# Editing a nanobody against initiation factor IF-3

The target was bacterial translation initiation factor IF-3, or a portion of it. The starting site was an exposed strand and its neighboring helix. Every structure, gain and loss described here was a computational estimate, not a measurement.

Target sequence: MKNPPVCRLMDFGQYKYELTKKAKEAKKKQKVIKLKEVKVRPKTDEGDLQTKCNNIRKFLDEGDKVKVSVSFRGRERAHMEVGFKVVDRMKVILGEDAEIEKDASQEGNAITMILCRTKKK

Starting nanobody: QVQLQESGGGLVQAGSSLRLACAATGSISIFNAMGWYRQAPGKQRGMVAIITSGGSTKYADSVKGRFTISRDNAKNTVYLQMNSLKPEDTATYYCHAIYIDDDDDVTITTYYWGQGTQVTVSS

Modelled complex:
């Protein structure tokens, strides 16, 4: 007779219940994290900047955090202060639509800022 | 949605070997990088090994020469061969994958984490 003993079947039933509970807890640990990065050039014009900020608003409305990156290449790196000005302008455009989680700072050849959704309804 | 499942953990004595596997429910060829992180109680999660889509590898200093990461695209699996295990290697090991959707205006980086598998190394 190939069938397992009754006690094994009862053990499997109890074991399945415990695995289901642990799977729910493990599922909470298993996660997918998205970071949306909006790339801005140091010499972005106002129209482009408005478009970038519209994208940022869209991502924030979806519940995503957004990294804003002003990337410098070659000779542009001599003028990193321009990137802080761009970020400041974006803060004005976004206004109350975004909350600053990590303020603008230099990360290598870029100036970056992290934004999240405001807690307003 | 791609999910990552680790296996191969367990309790072993120092000096032993273990091979961890991370199976994906979809193709791993889309990932820019995959790898392993570990976290011991009270510690922050730290990088152990990473393999890029191009085959380049990077290891934490504490595991160089003992651990080897590899990938098998046909089986959608990434492996971590762990040799000469030490008690300090005791941790929960997490499979990790990075997918980057990049265009001129927006980069979307998606980080995938597995559930973790326990490796315990006794002296």
């Amino acid at each position: 007779m190939k069938n397992p003993p009754v006690c094994r079947l009862m053990d499997f039933g109890q074991y399945k219940y415990e695995l289901t509970k642990k799977a729910k807890e493990a599922k909470k640990k298993q996660k997918v994290i998205k970071l949306k990065e909006v790339k801005v050039r140091p010499k972005t014009d106002e129209g482009d900047l408005q478009t970038k900020c519209n994208n940022i608003r869209k991502f924030l409305d979806e519940g995503d955090k957004v990294k804003v990156s002003v990337s410098f290449r070659g000779r542009e790196r001599a003028h990193m202060e321009v990137g802080f000005k761009v970020v400041d302008r974006m803060k004005v455009i976004l206004g109350e639509d975004a909350e600053i989680e990590k303020d603008a700072s230099q990360e290598g050849n870029a100036i970056t800022m992290i934004l999240c959704r405001t807690k307003k309804k | 949605q791609v999910q990552l499942q680790e296996s191969g953990g367990g309790l072993v004595q120092a000096g032993s070997s273990l091979r961890l596997a991370c199976a994906a429910t979809g193709s791993i060829s889309i990932f820019n990088a995959m790898g392993w992180y570990r976290q011991a109680p009270g510690k922050q999660r730290g990088m152990v090994a990473i393999i890029t889509s191009g085959g380049s590898t990077k290891y934490a200093d504490s595991v160089k020469g003992r651990f080897t990461i590899s990938r098998d695209n046909a089986k959608n699996t990434v492996y971590l061969q762990m040799n000469s295990l030490k008690p300090e290697d005791t941790a929960t090991y997490y499979c990790h994958a990075i997918y980057i959707d990049d265009d001129d205006d927006v980069t979307i980086t998606t980080y995938y984490w597995g559930q973790g598998t326990q490796v315990t190394v006794s002296s």

Numbering ran sequentially along each chain, without an antibody scheme. Binder residues 105–113, mostly CDR3, paired backbone to backbone with target K31–K39. Binder D102 and D105 formed salt bridges with target K39 and K52, respectively.

## The CDR3 strand

The effect of D104T/I108L on predicted binding was strongly detrimental. Binder D104 had grazed target K39, and I108 had rested against target K36. The candidate could not be placed reliably, so its contacts offered no explanation.

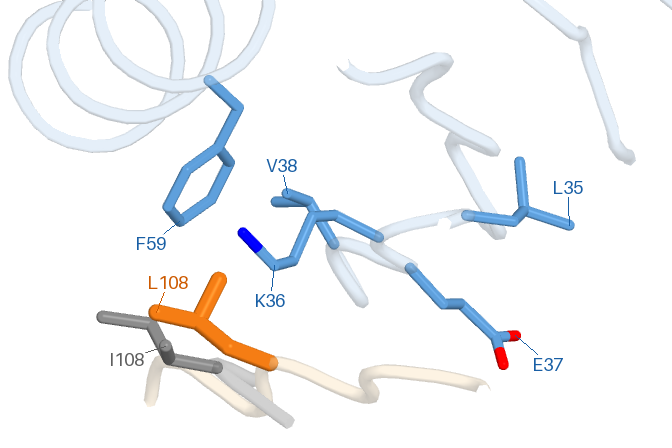
Binder I108L near target L35, K36 and E37, with the old side chain gray, the new one orange and target residues blue. The close-ups each come from a single predicted structure, whose polar contacts are dashed; the discussion ignores those that don't recur across predictions.

The short version for D103F/I108V: worse predicted binding. The edits removed a charge from binder D103, which had made a backbone hydrogen bond to target K39, and shortened the side chain against target K36. The new pose was uncertain.

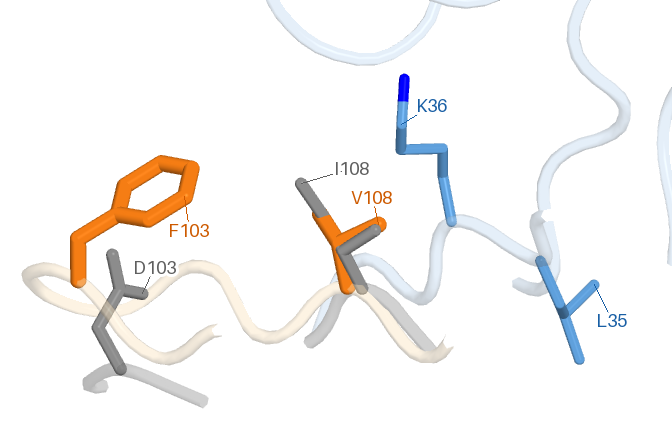
I108V and D103F, overlaid on the earlier pose, with target L35 and K36.

For A33V/Y99R/D105W/Y111W, the computed binding outlook was positive, and this candidate became the working design. In a shifted pose, binder W105 traded the salt bridge to target K52 for packing against V38, N55 and F59. Binder W111 reached target L35 as well as I33. Both kept their backbone bonds, while binder V33 and R99 made no consistent contact. Burial of nonpolar surface by the tryptophans plausibly helped, though no edit was tested alone.

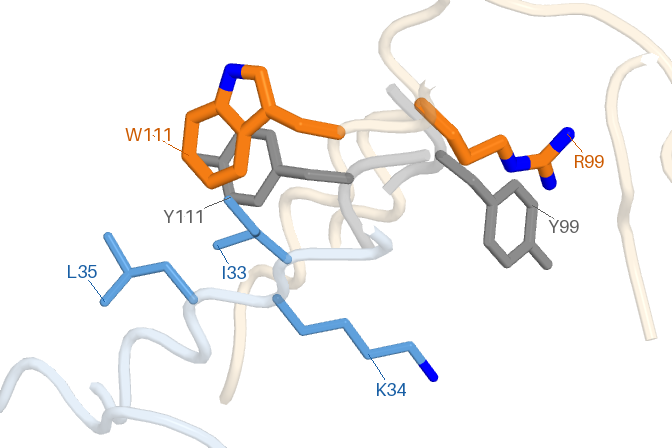
Y111W and Y99R with target I33, K34 and L35.

## CDR2 and the CDR3 turn

The effect of T52S/S56R/D103N on modelled binding was favorable, and all three edits were carried forward. Binder S52 and R56 now brushed target F12. Binder N103 kept the bond to target K39 and added packing against P4, while unedited binder D102 gained a salt bridge to target R8. The broader footprint may have accounted for the gain.

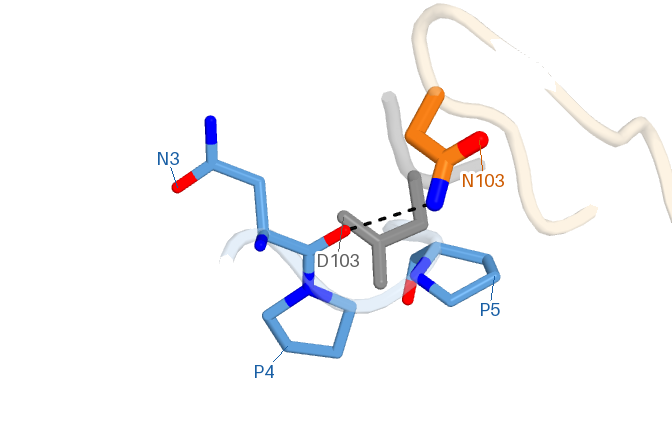
D103N with target N3, P4 and P5, the old binder overlaid on the new pose.

In short, V33N/R56Y/D102M/T109S gave much worse predicted binding. No dependable pose emerged. Methionine could not replace binder D102's salt bridges to target R8 and K39, and V33N put a polar group where valine had met target Y15. Either could have contributed.

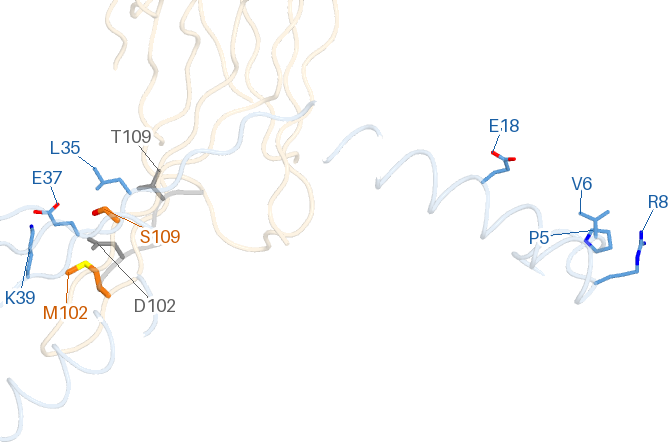
D102M and T109S with target R8, L35 and K39.

The computed binding outlook for R56G/T57V/D104E/Y112P was strongly negative. The first three positions had made only glancing contacts, whereas binder Y112 had lain against target V32. Proline may have distorted the paired strand, but the pose was too uncertain to tell.

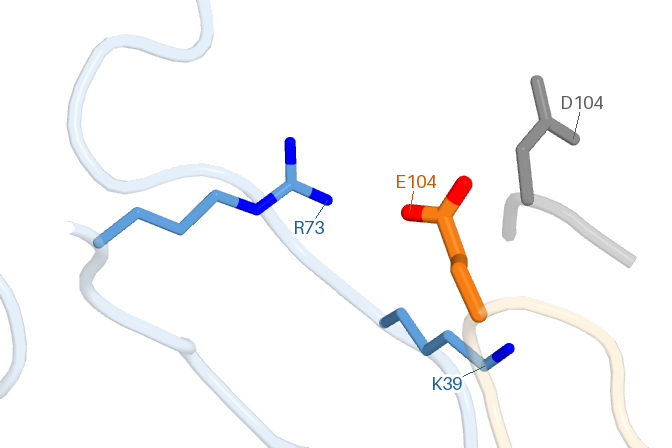
D104E, overlaid on the earlier pose, with target K39 and R73.

## The strand and its flanks

W105E/T109F had a sharply detrimental effect on predicted binding. Both positions kept their backbone bonds in a shifted pose, but binder E105 lost the packing against target V38, N55 and F59, and binder D102 lost target R8. New contacts from binder F109 to target L35 and E37 apparently did not compensate.

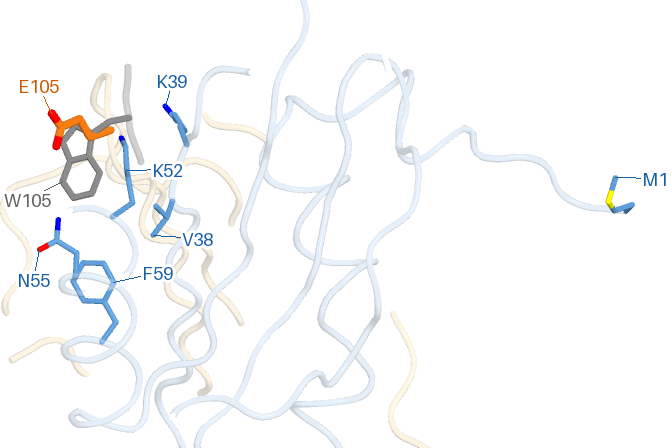
W105E with target V38, K39, N55 and F59.

The short version for I30V/I50V/T110P: much weaker expected binding. Binder I50 had packed against target F12, and binder T110 against target K34. Trimming the former or constraining the backbone at the latter might have hurt, though no trustworthy pose was available to check.

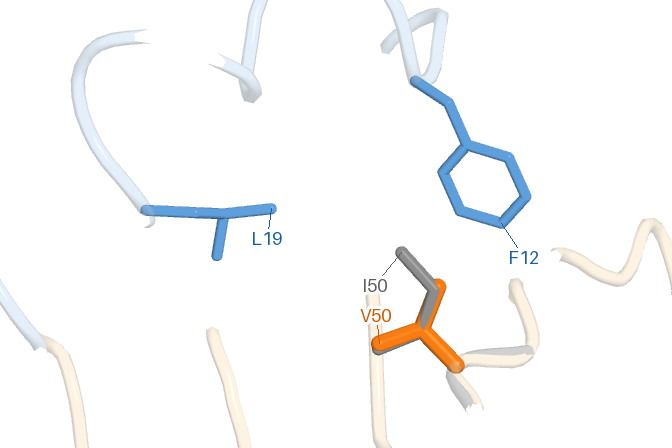
I50V, overlaid on the earlier pose, with target F12 and L19.

For N103Y/T107V/T109G, the modelled binding outlook was very poor. The pose was unresolved. Valine lacked the hydroxyl that binder T107 had offered target K39, and glycine may have loosened the strand opposite target L35.

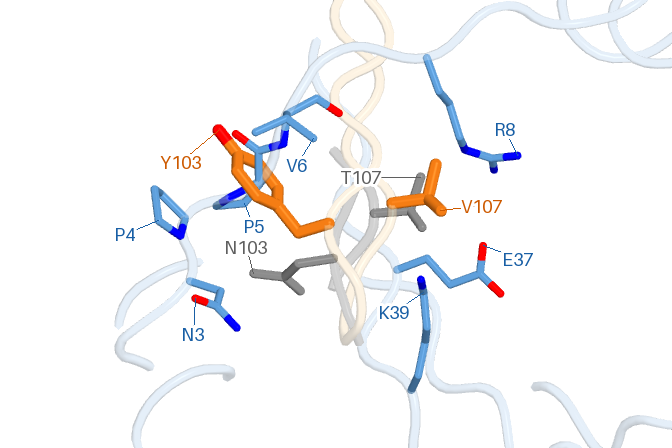
T107V and N103Y, overlaid on the earlier pose, with target P4, E37 and K39.

The predicted effect of R56S/V106Y/W111L on binding was severely detrimental. Binder L111 kept its backbone bond but lost tryptophan's packing against target K22, I33 and L35. As the pose shifted, binder Y106 covered target V38, N55 and F59 while binder W105 lost all three, suggesting that the two rings competed for one patch.

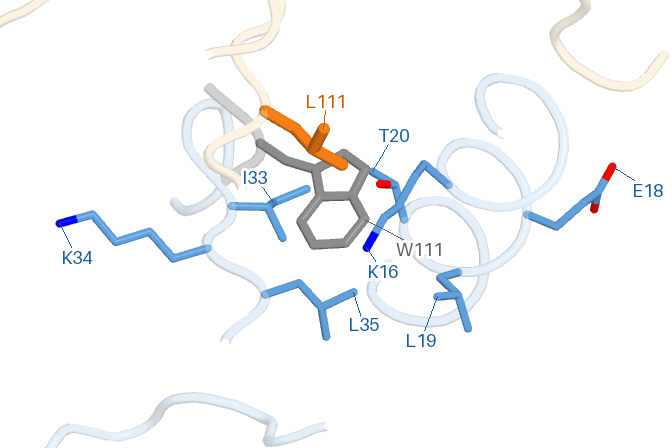
W111L with target L19, I33 and L35.

Put briefly, I51R/S52T/D102Q/N103H was predicted to bind far worse. The binder moved, its Q102 and H103 made no lasting contact, and its T107 lost the hydrogen bond to target K39. Losing the salt bridges to target R8 and K39 plausibly helped release the turn.

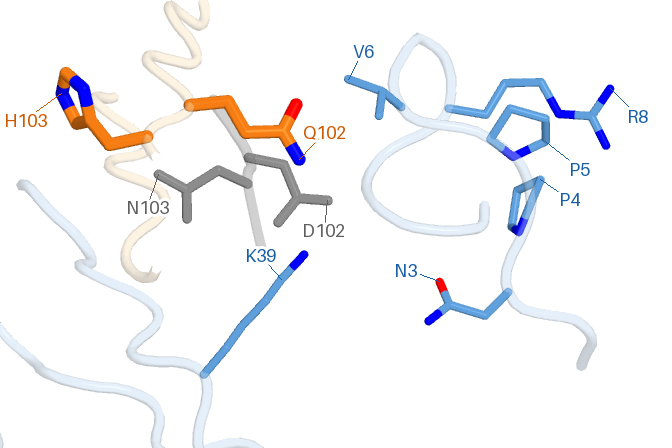
D102Q and N103H with target P4, R8 and K39.

The computed binding outlook for I50F/S52M/D104N/T109L was strongly negative. The larger binder F50 and M52 both lost touch with target F12 in a shifted pose, perhaps for lack of room. Binder L109 retained its backbone bond to target L35, but the salt bridge to target R8 disappeared.

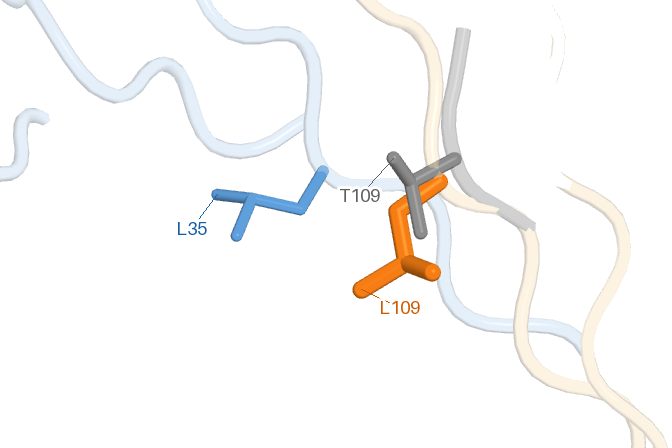
T109L with target L35, the old binder overlaid on the new pose.

## The target's N-terminal loop and helix

The effect of I100T/I108P/T109I on expected binding was heavily detrimental. Binder I100 had nestled against target M10 and Y15, a surface that probably suited threonine less, and proline again entered the strand. Without a reliable pose, both explanations stayed tentative.

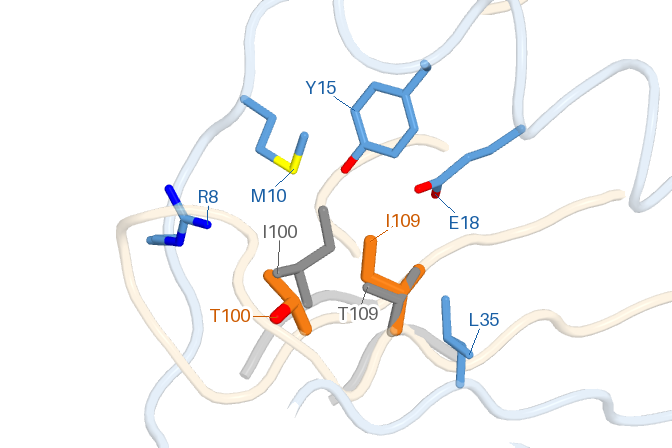
T109I and I100T, overlaid on the earlier pose, with target M10, Y15 and L35.

The short version for N32R/D101E/T107V/Y112R: worse modelled binding. Binder R32 lost asparagine's hydrogen bond to the target R8 backbone, and binder V107 lost threonine's to target K39. The pose shifted and the R8 salt bridge broke, although binder R112 still met target V32. The lost polar contacts were a plausible cause.

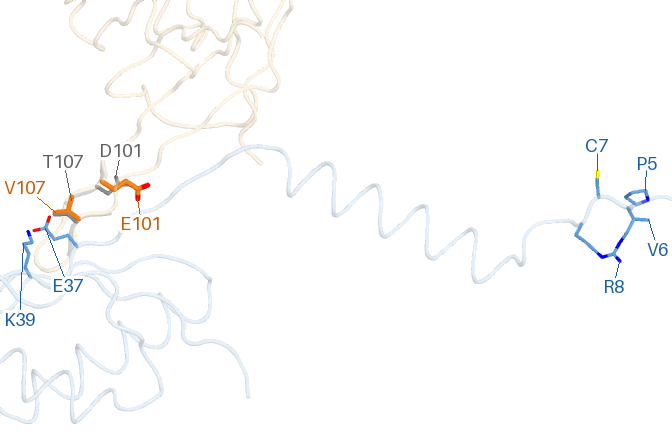
T107V and D101E with target V6, E37 and K39.

For K58Y/I98Y, the predicted binding outlook was positive, making this the working design. Binder position 58 moved from target F12 to K16, and position 98 from target L19 to M10 and Y15. Binder I50 and H96 also gained contacts with Y15, and binder N32 with M10. Fuller packing around this helix apparently outweighed binder D102's lost salt bridge to target K39.

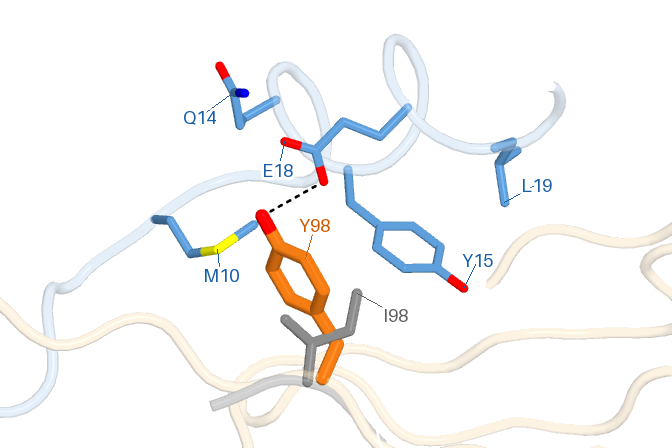
I98Y with target M10, Y15 and L19.

Y58W/H96P/D101L had a strongly detrimental effect on computed binding. Binder H96 had hydrogen-bonded to target Y15, and binder D101 to the target C7 backbone. Neither replacement side chain could do so, but the candidate lacked a credible pose to confirm that explanation.

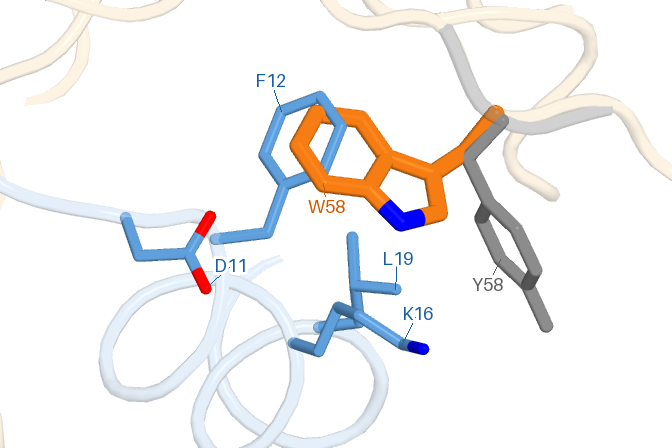
Y58W, overlaid on the earlier pose, with target F12 and K16.

## The ends of the paired strand

In short, N103D/W111P gave far weaker predicted binding. The binder adopted a different pose, with D103 keeping its bond to target K39 but losing target N3 and P5. Binder P111 no longer paired with target I33, consistent with proline lacking a backbone NH.

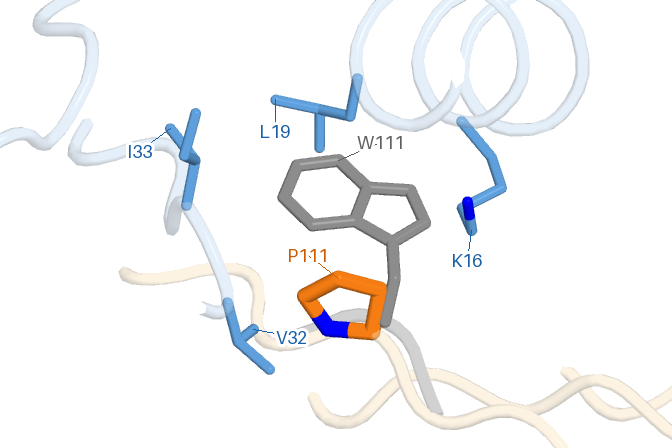
W111P with target K16, V32 and I33, the old binder overlaid on the new pose.

The modelled binding outlook for N103L/W105M/T109F/W111N was deeply negative. The edits removed both tryptophans that had covered the patches around target F59 and I33. That loss may have mattered, but no firm pose emerged to show it.

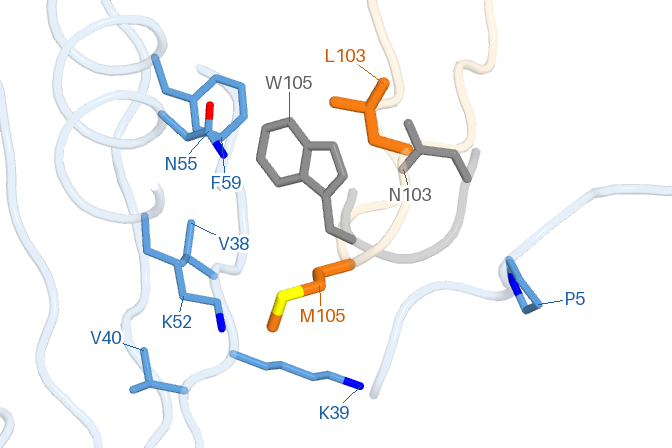
W105M and N103L with target P5, V38, N55 and F59.

## What the predictions favored

The best design combined A33V/T52S/S56R/K58Y/I98Y/Y99R/D103N/D105W/Y111W. It had a confidently modelled interface and was predicted to bind far better than the start.

Final nanobody: QVQLQESGGGLVQAGSSLRLACAATGSISIFNVMGWYRQAPGKQRGMVAIISSGGRTYYADSVKGRFTISRDNAKNTVYLQMNSLKPEDTATYYCHAYRIDDNDWVTITTWYWGQGTQVTVSS

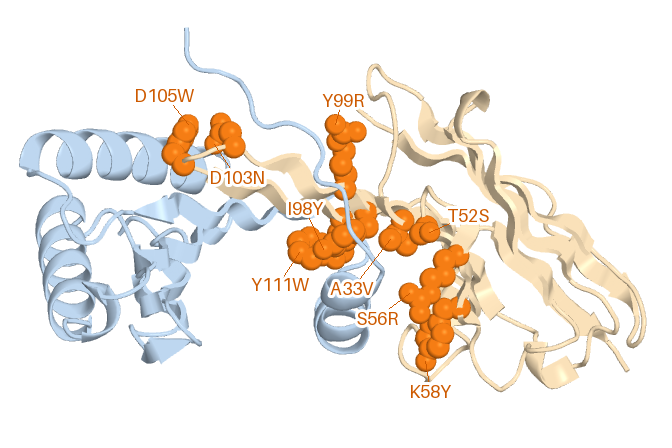
The final complex, with the target pale blue, the binder pale orange and side chains that differ from the start as orange spheres.

The predictions favored an unbroken binder strand pairing through positions 105, 107, 109, 111 and 113. Large aromatics suited two of these: W105 against target V38, N55 and F59, and W111 against target K22, I33 and L35. Between them, the favored binder kept a small V106 and a hydroxyl at 107 for target K39.

On a second surface, nonpolar and aromatic binder residues V33, I50, Y98 and I100 enclosed target M10, F12 and Y15, with binder Y58 against target K16. Binder N32, D101 and N103 hydrogen-bonded to the target's N-terminal backbone, H96 bonded to target Y15, and acidic D102 met target R8.

The predictions argued against proline in the strand, smaller replacements for the tryptophans, extra bulk at binder 50, 52 or 106, and a neutral residue at 102. Because every candidate combined edits, these single-position preferences remained inferences.